The starting design is a 117-residue nanobody set against a CARD domain-containing protein from Cyprinidae. All the complexes here are models, and every binding outcome is predicted from them, not measured.

Target sequence: NFEKFGSKTVLKLKQSVILVIRVKMVMPIVDELRSGGMLEWEPYCKIRAADTNQKKMRELYEVLHSGGDKVKSAFYSQLEMQEPCLFRDLGKAP

Starting nanobody: DVQLVESGGGVVQPGGSLRLSCVASGYIYKYDPLGWYRQAPGKEREKVAHIVTEGFALYADSAKGRFTISRDESKNTVYLQMNSLRPEDTAAYYCRALIVREEVIYWGQGTLVTVSS

This is the structural model for those sequences.
Amino acid sequence: NFEKFGSKTVLKLKQSVILVIRVKMVMPIVDELRSGGMLEWEPYCKIRAADTNQKKMRELYEVLHSGGDKVKSAFYSQLEMQEPCLFRDLGKAP
Amino acid sequence: DVQLVESGGGVVQPGGSLRLSCVASGYIYKYDPLGWYRQAPGKEREKVAHIVTEGFALYADSAKGRFTISRDESKNTVYLQMNSLRPEDTAAYYCRALIVREEVIYWGQGTLVTVSS
Repeated sequence: NFEKFGSKTVLKLKQSVILVIRVKMVMPIVDELRSGGMLEWEPYCKIRAADTNQKKMRELYEVLHSGGDKVKSAFYSQLEMQEPCLFRDLGKAP
Repeated sequence: DVQLVESGGGVVQPGGSLRLSCVASGYIYKYDPLGWYRQAPGKEREKVAHIVTEGFALYADSAKGRFTISRDESKNTVYLQMNSLRPEDTAAYYCRALIVREEVIYWGQGTLVTVSS
């Protein structure tokens, strides 16, 4: 019975190609990160100025890669809220 | 490993309030998201709320305005204050921790909330 309540899901953030291709709600996520103080104005403007979702996600990834754990955690939170099906898929075993 | 233990569930009349608590054992970084999900009989588990910091909490539409999530880092505890409860809030409520460094999600065992007259 203990096994039924304790479960473990692996999130595969390293699958950056999947995120670049599949994330549709890029600017809603980015806007919330900015509003929450997780994203500085200069990186926000670079992301907004990019002309495709794919380019926006590549810019966002550079921010996440170089950022601290706070911005990464906020991104995971927004991804789950804005893209729940994608987030669930990313957490499945290979 | 992280273990999550929920408490505070019970039976309450419509319009009532409950405060759920979830105590974590093991290390949780202060920005690792902690949250609450729920599952009613015959339904899929759904998000209720989660919190990264005091200034960064996210709520499902069904919870906005009625539920408040908060975190006490010193007690390694997350709370869900549920007000104006309705029969449709009846569910098992589960605590969840996302450990960003390990890329792992932990779930608690759940606590039952029943809203009925």

Numbering runs sequentially along each chain, not by an antibody scheme. The nanobody lies along the target helix bearing K70, S73, Y76, S77 and E80. Its CDR1 meets K70 and S73, its CDR2 reaches across to M38 and A74, and its Y37, K47 and R96 converge on E80. CDR3 pairs backbone to backbone with the target's T9 and L11.

Each step mutates the best design so far, called the parent.

## Step 1

What happens with Y to F at position 31 and V to L at position 52? Predicted binding is weaker. The parent's Y31 rests on target K70, and V52 on target S73. One mutation removes a hydroxyl and the other adds bulk, but the variant's pose is too uncertain to show which matters.

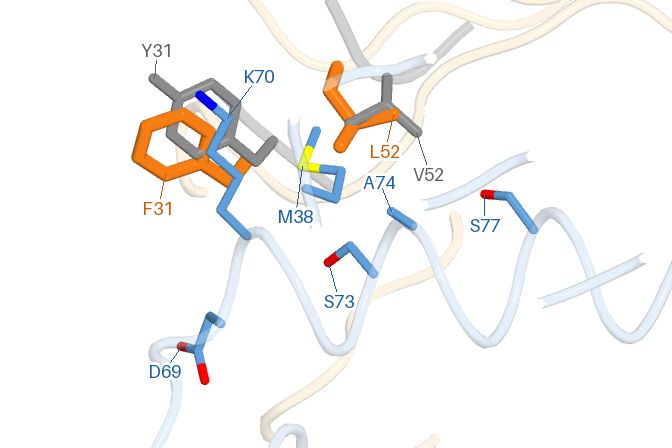
V to L at 52 and Y to F at 31 (old side chains gray, new orange) near target K70 and S73 (blue). Here and below, any dashes link polar atoms that lie close in one sampled model; only those that persist from model to model count as bonds in the text.

## Step 2

How about Y to N at position 31, D to S at 32 and V to Y at 52? This ranks far worse, with no reliable placement. The binder's D32 only grazes target S73, so losing the ring at 31 or crowding the helix at 52 seems the likelier cause.

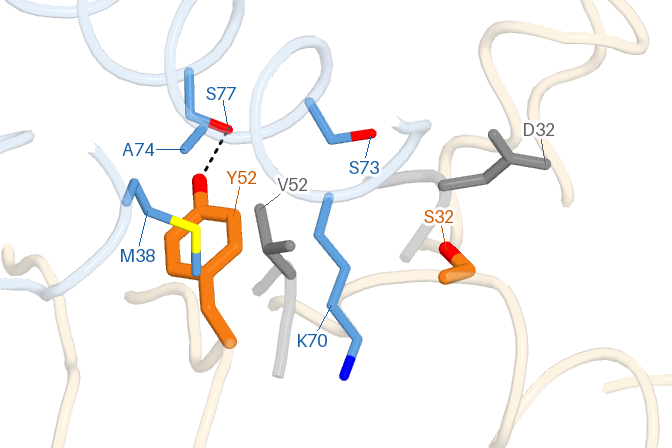
V to Y at 52 and D to S at 32, near target M38 and S73.

## Step 3

What follows from P to L at position 33, T to D at 53 and E to R at 103? Predicted binding is stronger, and this becomes the parent. The binder's L33 reaches target Y76 and S77, where proline met S73. D53 forms a salt bridge with target K70, which threonine only brushed. R103 keeps the backbone bond to target L11 while shifting its packing to L13. Any of these may outweigh the lost salt bridge from binder K47 to target E80.

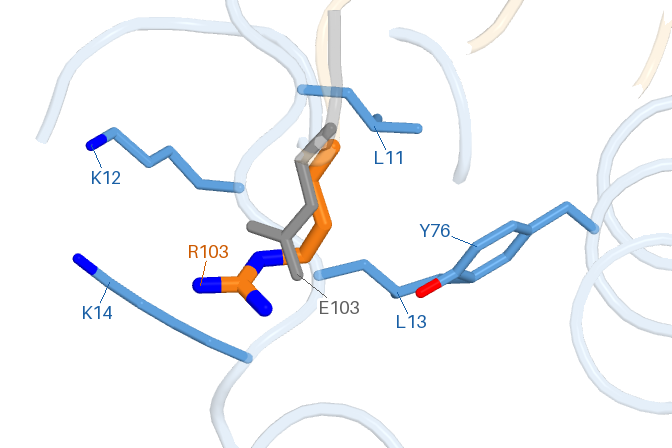
E to R at 103, beside target L11 and L13.

## Step 4

Where do Y to D at position 31, L to D at 33 and R to S at 101 lead? They are predicted to destabilize the complex greatly, and no dependable pose emerges. Binder R101 can no longer pair with target D69. Position 33 also brings a charge to where leucine covered target Y76 and S77, and shielding a charge from water is generally costly.

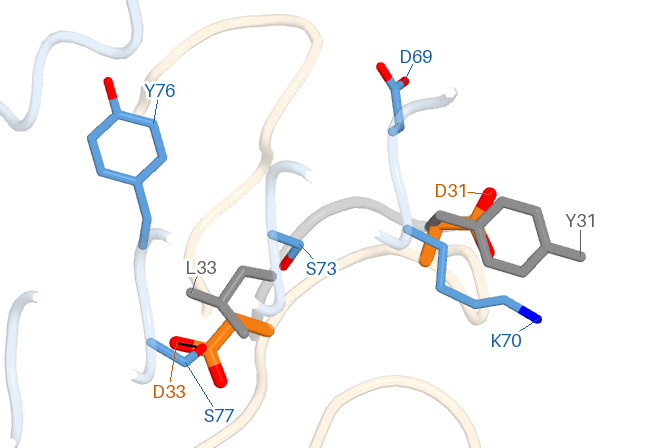
Y to D at 31 and L to D at 33, near target K70, Y76 and S77.

## Step 5

What of Y to R at position 31, F to L at 56 and R to V at 96? The combination is computed to be highly unfavorable. Without a trustworthy pose, we can only infer why: arginine approaches the target's positive K70, the ring against its M38 and A74 disappears, and valine cannot replace the salt bridge to its E80.

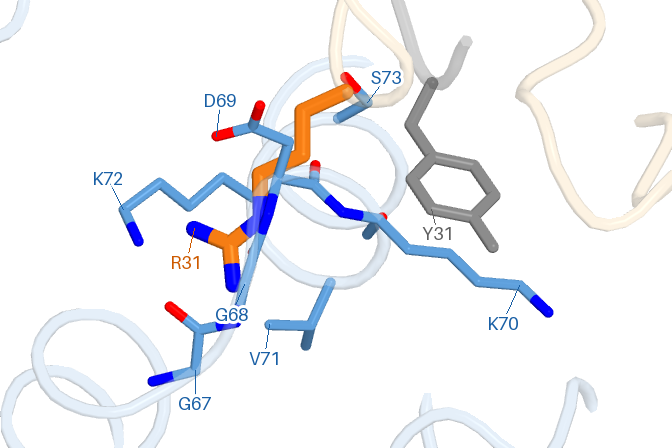
Y to R at 31, laid onto the parent's pose near target D69 and K70.

## Step 6

Suppose we make Y to D at position 31, G to K at 55 and E to D at 102? These are predicted to boost binding, and all are carried forward. Like tyrosine, D31 touches target D69 and K70 and bonds to S73 through its backbone. Its charge may suit K70, though no salt bridge appears. Position 55 still only skims target G36, and 102 has no lasting contact. Binder L33 gains a backbone bond to target S73, but the credit cannot be assigned. Evidently D31 alone does not account for step 4.

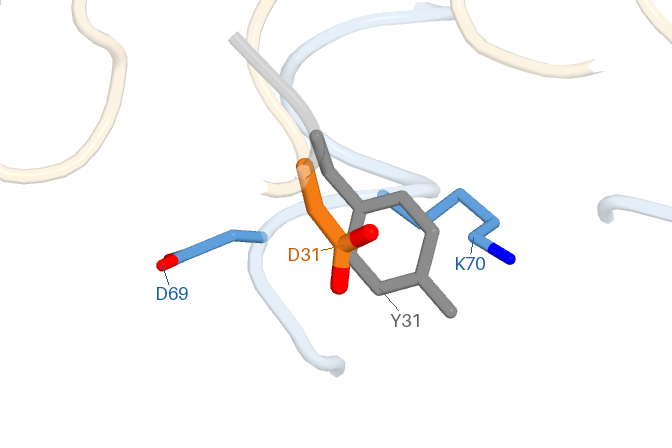
Y to D at 31, beside target D69 and K70.

## Step 7

What do V to E at position 100 and R to Y at 103 do? They are predicted to diminish binding. Valine sits against target D69, K72 and Y76; glutamate keeps the latter two contacts but puts its negative charge near D69, a plausible source of repulsion. Y103 still lies against target L13, hydrogen bonding to the backbone of L11 instead of L13.

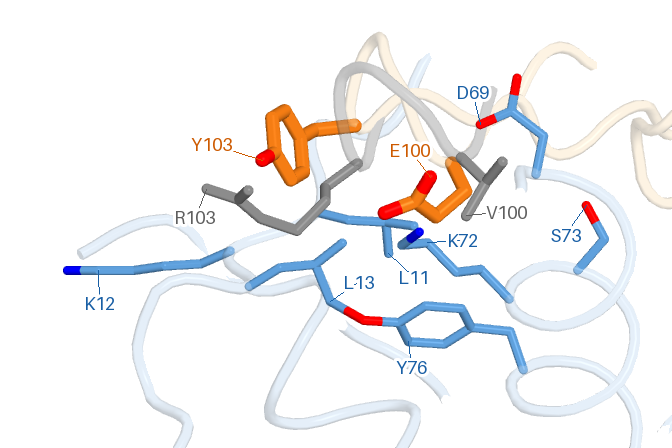
V to E at 100 and R to Y at 103, near target D69, K72 and L13.

## Step 8

How do D to N at position 31, L to W at 58 and I to Y at 105 fare? The variant ranks far worse. N31 and W58 keep their predecessors' partners, and Y105 adds packing and a backbone bond with target T9 while retaining L11. Binder L33 loses its hold on target S73, but the contacts do not explain so large a drop.

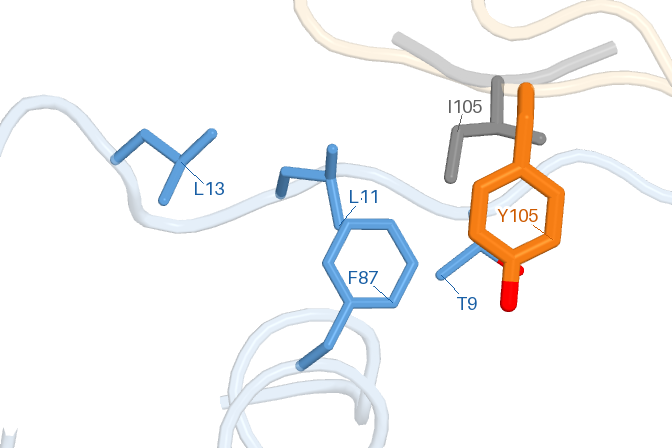
I to Y at 105, near target T9, L11 and F87.

## Step 9

And D to E at position 32, L to M at 58 and R to S at 101? Predicted binding is about unchanged, so the parent stays. Binder position 32 remains marginal, and methionine meets target M81 as leucine did. Serine gives up the salt bridge to target D69, suggesting that this pairing is dispensable.

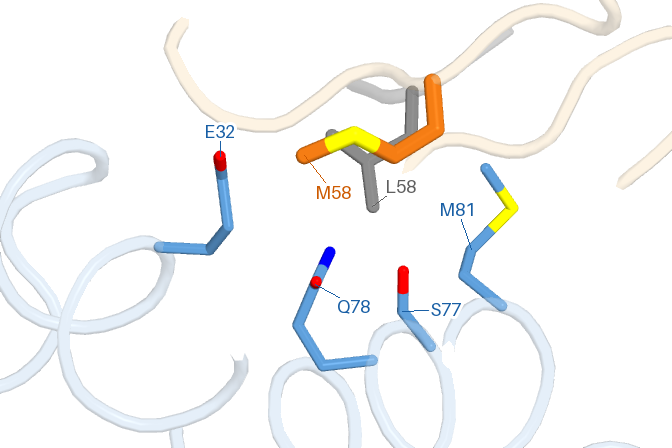
L to M at 58, near target Q78 and M81.

## Step 10

What comes of D to F at position 32, L to G at 33 and L to Q at 98? Predicted binding is much weaker, and the binder's placement is unresolved. Glycine removes the side chain lying on target Y76 and S77, while glutamine brings a polar amide to the target's aromatic Y76 and F87. Both plausibly erode hydrophobic packing.

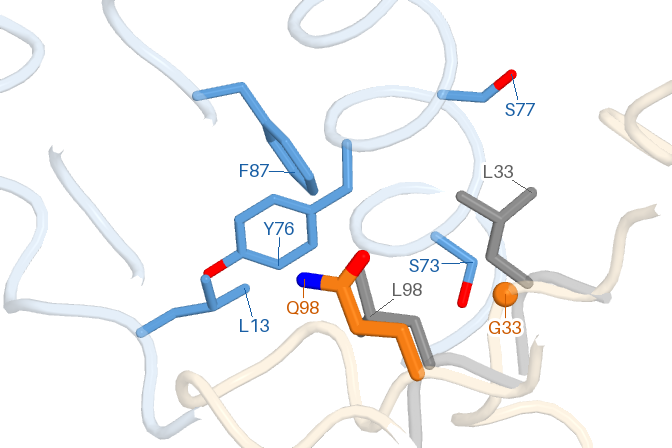
L to Q at 98 and L to G at 33, laid onto the parent's pose near target Y76 and F87.

## Step 11

What if we make L to P at position 33, F to Y at 56 and R to E at 103? This is computed to be strongly unfavorable. Y56 gains a hydrogen bond to target Q78 but leaves the target's L33, and E103 adds hydrogen bonds to target L11 and Y76. Proline, however, loses target Y76 and S77 and cannot donate a backbone bond to S73. The new polar contacts may not repay the lost packing.

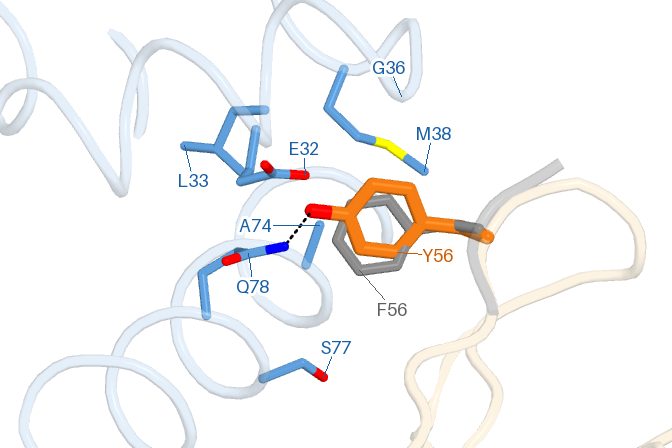
F to Y at 56, near target L33, M38 and Q78.

## Step 12

How does L to P at position 33 do alongside F to L at 56 and Y to V at 59? It ranks far worse, without a settled pose. Binder Y59 hardly reaches target M81, so suspicion falls on the proline and on losing the ring against target L33, M38 and A74.

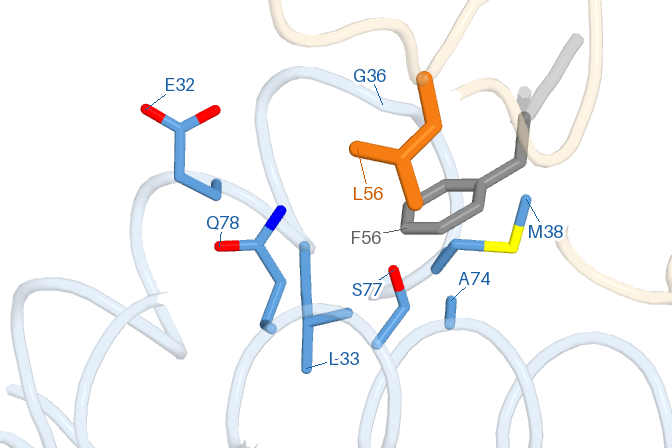
F to L at 56, near target L33, M38 and A74.

## Step 13

What is the effect of L to Q at position 33, V to D at 100 and I to E at 105? They are predicted to destabilize the complex severely. The pose is uncertain, but polar groups replace hydrocarbon against the target's Y76 and L11, and an acid would again sit near its D69.

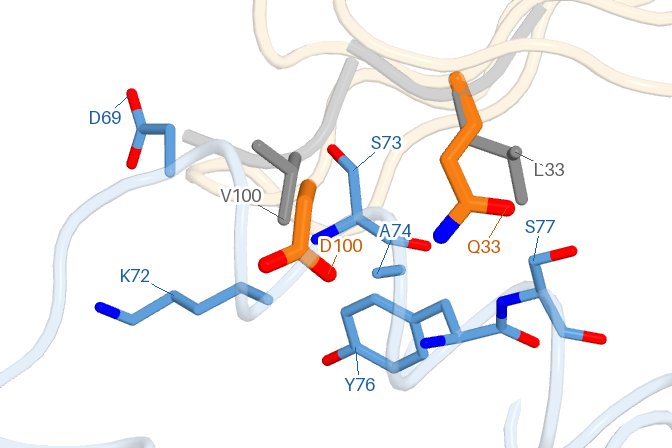
L to Q at 33 and V to D at 100, laid onto the parent's pose near target D69 and Y76.

## Step 14

What about V to T at position 100 and R to S at 101? Predicted binding is stronger, giving a new parent. Threonine, shaped much like valine, keeps the contacts with target D69, K72 and Y76, and its hydroxyl can explain a new hydrogen bond to S73. S101 surrenders the salt bridge to D69. Since it also appears in the neutral step 9, threonine is the likelier contributor, though neither mutation is tested alone.

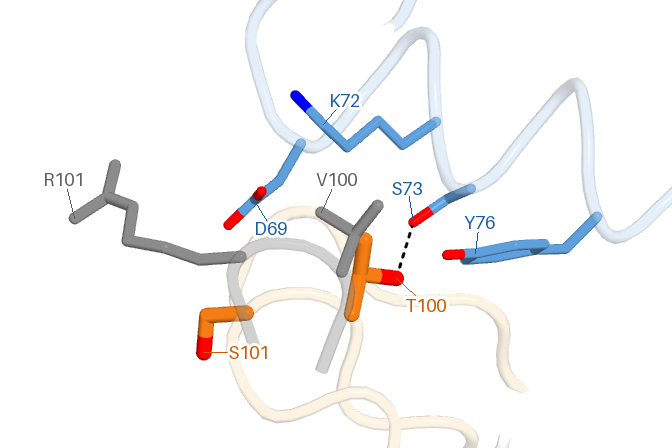
V to T at 100 and R to S at 101, near target D69, S73 and Y76.

## Step 15

Where do D to E at position 32, D to E at 53 and I to P at 105 leave us? Predicted binding is far weaker, with no credible pose. Proline lacks a backbone NH and may disrupt the pairing of binder I105 with target T9. The longer acid at 53 may also fit target K70 less well.

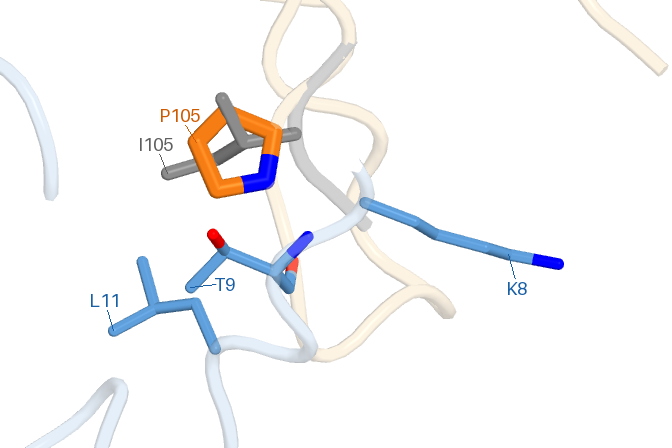
I to P at 105, laid onto the parent's pose beside target K8, T9 and L11.

## Step 16

How do D to N at position 53, F to I at 56 and L to M at 98 compare? They are predicted to diminish binding sharply, leaving the pose in doubt. Asparagine lacks the charge for the salt bridge to target K70. The other mutations stay hydrophobic but change shape against target M38 and F87, respectively, so fit may matter too.

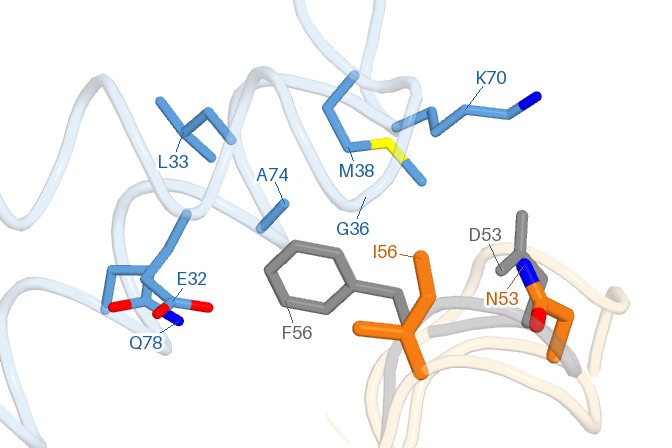
F to I at 56 and D to N at 53, near target M38, K70 and A74.

## Step 17

What results from D to H at position 31 and L to F at 33? The pair ranks far worse and cannot be placed reliably. Histidine removes the negative charge beside target K70, and phenylalanine may be too bulky where leucine meets target Y76 and S77.

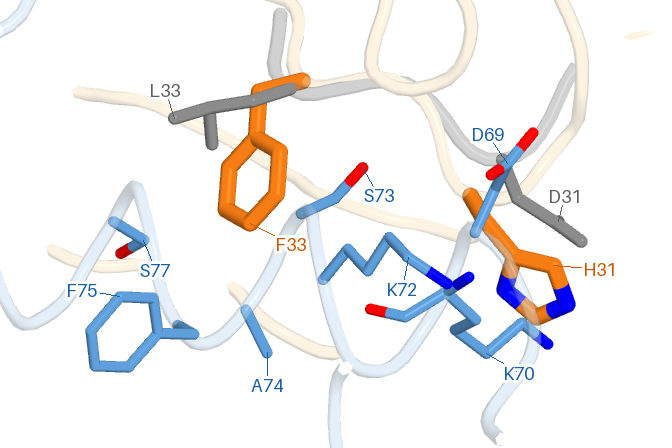
L to F at 33 and D to H at 31, laid onto the parent's pose near target K70 and S77.

## Step 18

What happens with D to Y at position 31, V to W at 104 and I to N at 105? The outcome is computed to be very unfavorable, and the pose is undetermined. Earlier parents accommodate Y31, so the bulky tryptophan by target K8, or asparagine in the stretch paired with target T9, seems more suspect.

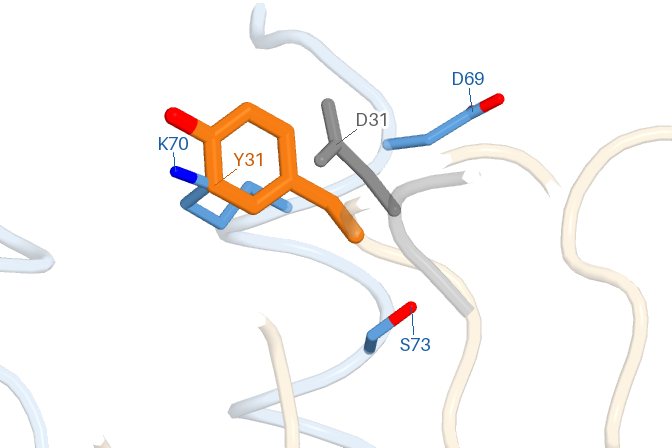
D to Y at 31, laid onto the parent's pose near target D69, K70 and S73.

## What the target wants

The best design comes from step 14 and carries the mutations of steps 3, 6 and 14. It ranks far better than the start, with a confidently modelled interface.

Final nanobody: DVQLVESGGGVVQPGGSLRLSCVASGYIYKDDLLGWYRQAPGKEREKVAHIVDEKFALYADSAKGRFTISRDESKNTVYLQMNSLRPEDTAAYYCRALITSDRVIYWGQGTLVTVSS

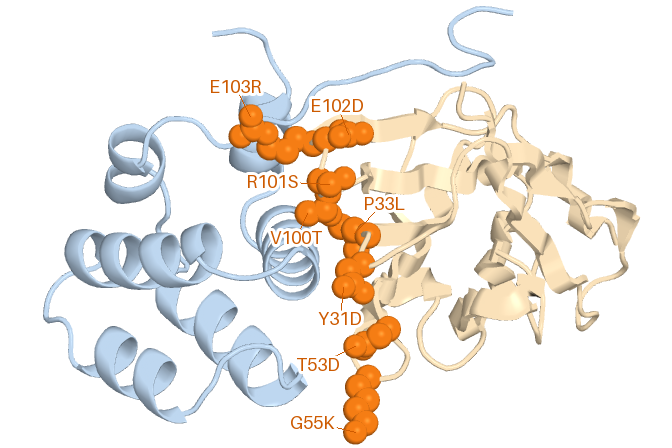
The whole final complex, with the target pale blue, the binder pale orange and side chains that differ from the start as orange spheres.

Because the mutations come in groups, individual preferences remain inferences. The predictions favor a hydrophobic framework of contacts: the binder's L33 against target Y76 and S77, F56 against target L33, M38 and A74, and L98 against target L11, Y76 and F87. Every variant that replaces one of these ranks far worse.

Around them, the predictions favor short acids at binder positions 31 and 53 beside target K70, and a small, neutral threonine at 100 bonding to target S73. The binder's Y37 and R96 hold target E80, its H50 bonds to S77, and its R103 and I105 pair with the target's backbone at L11 and T9. Position 101 seems to need no charge.

The predictions argue against an acid at 100 near target D69, against polar, smaller or bulkier replacements for the binder's L33, and against giving up phenylalanine at 56 or isoleucine at 105, even when the replacement offers an extra hydrogen bond.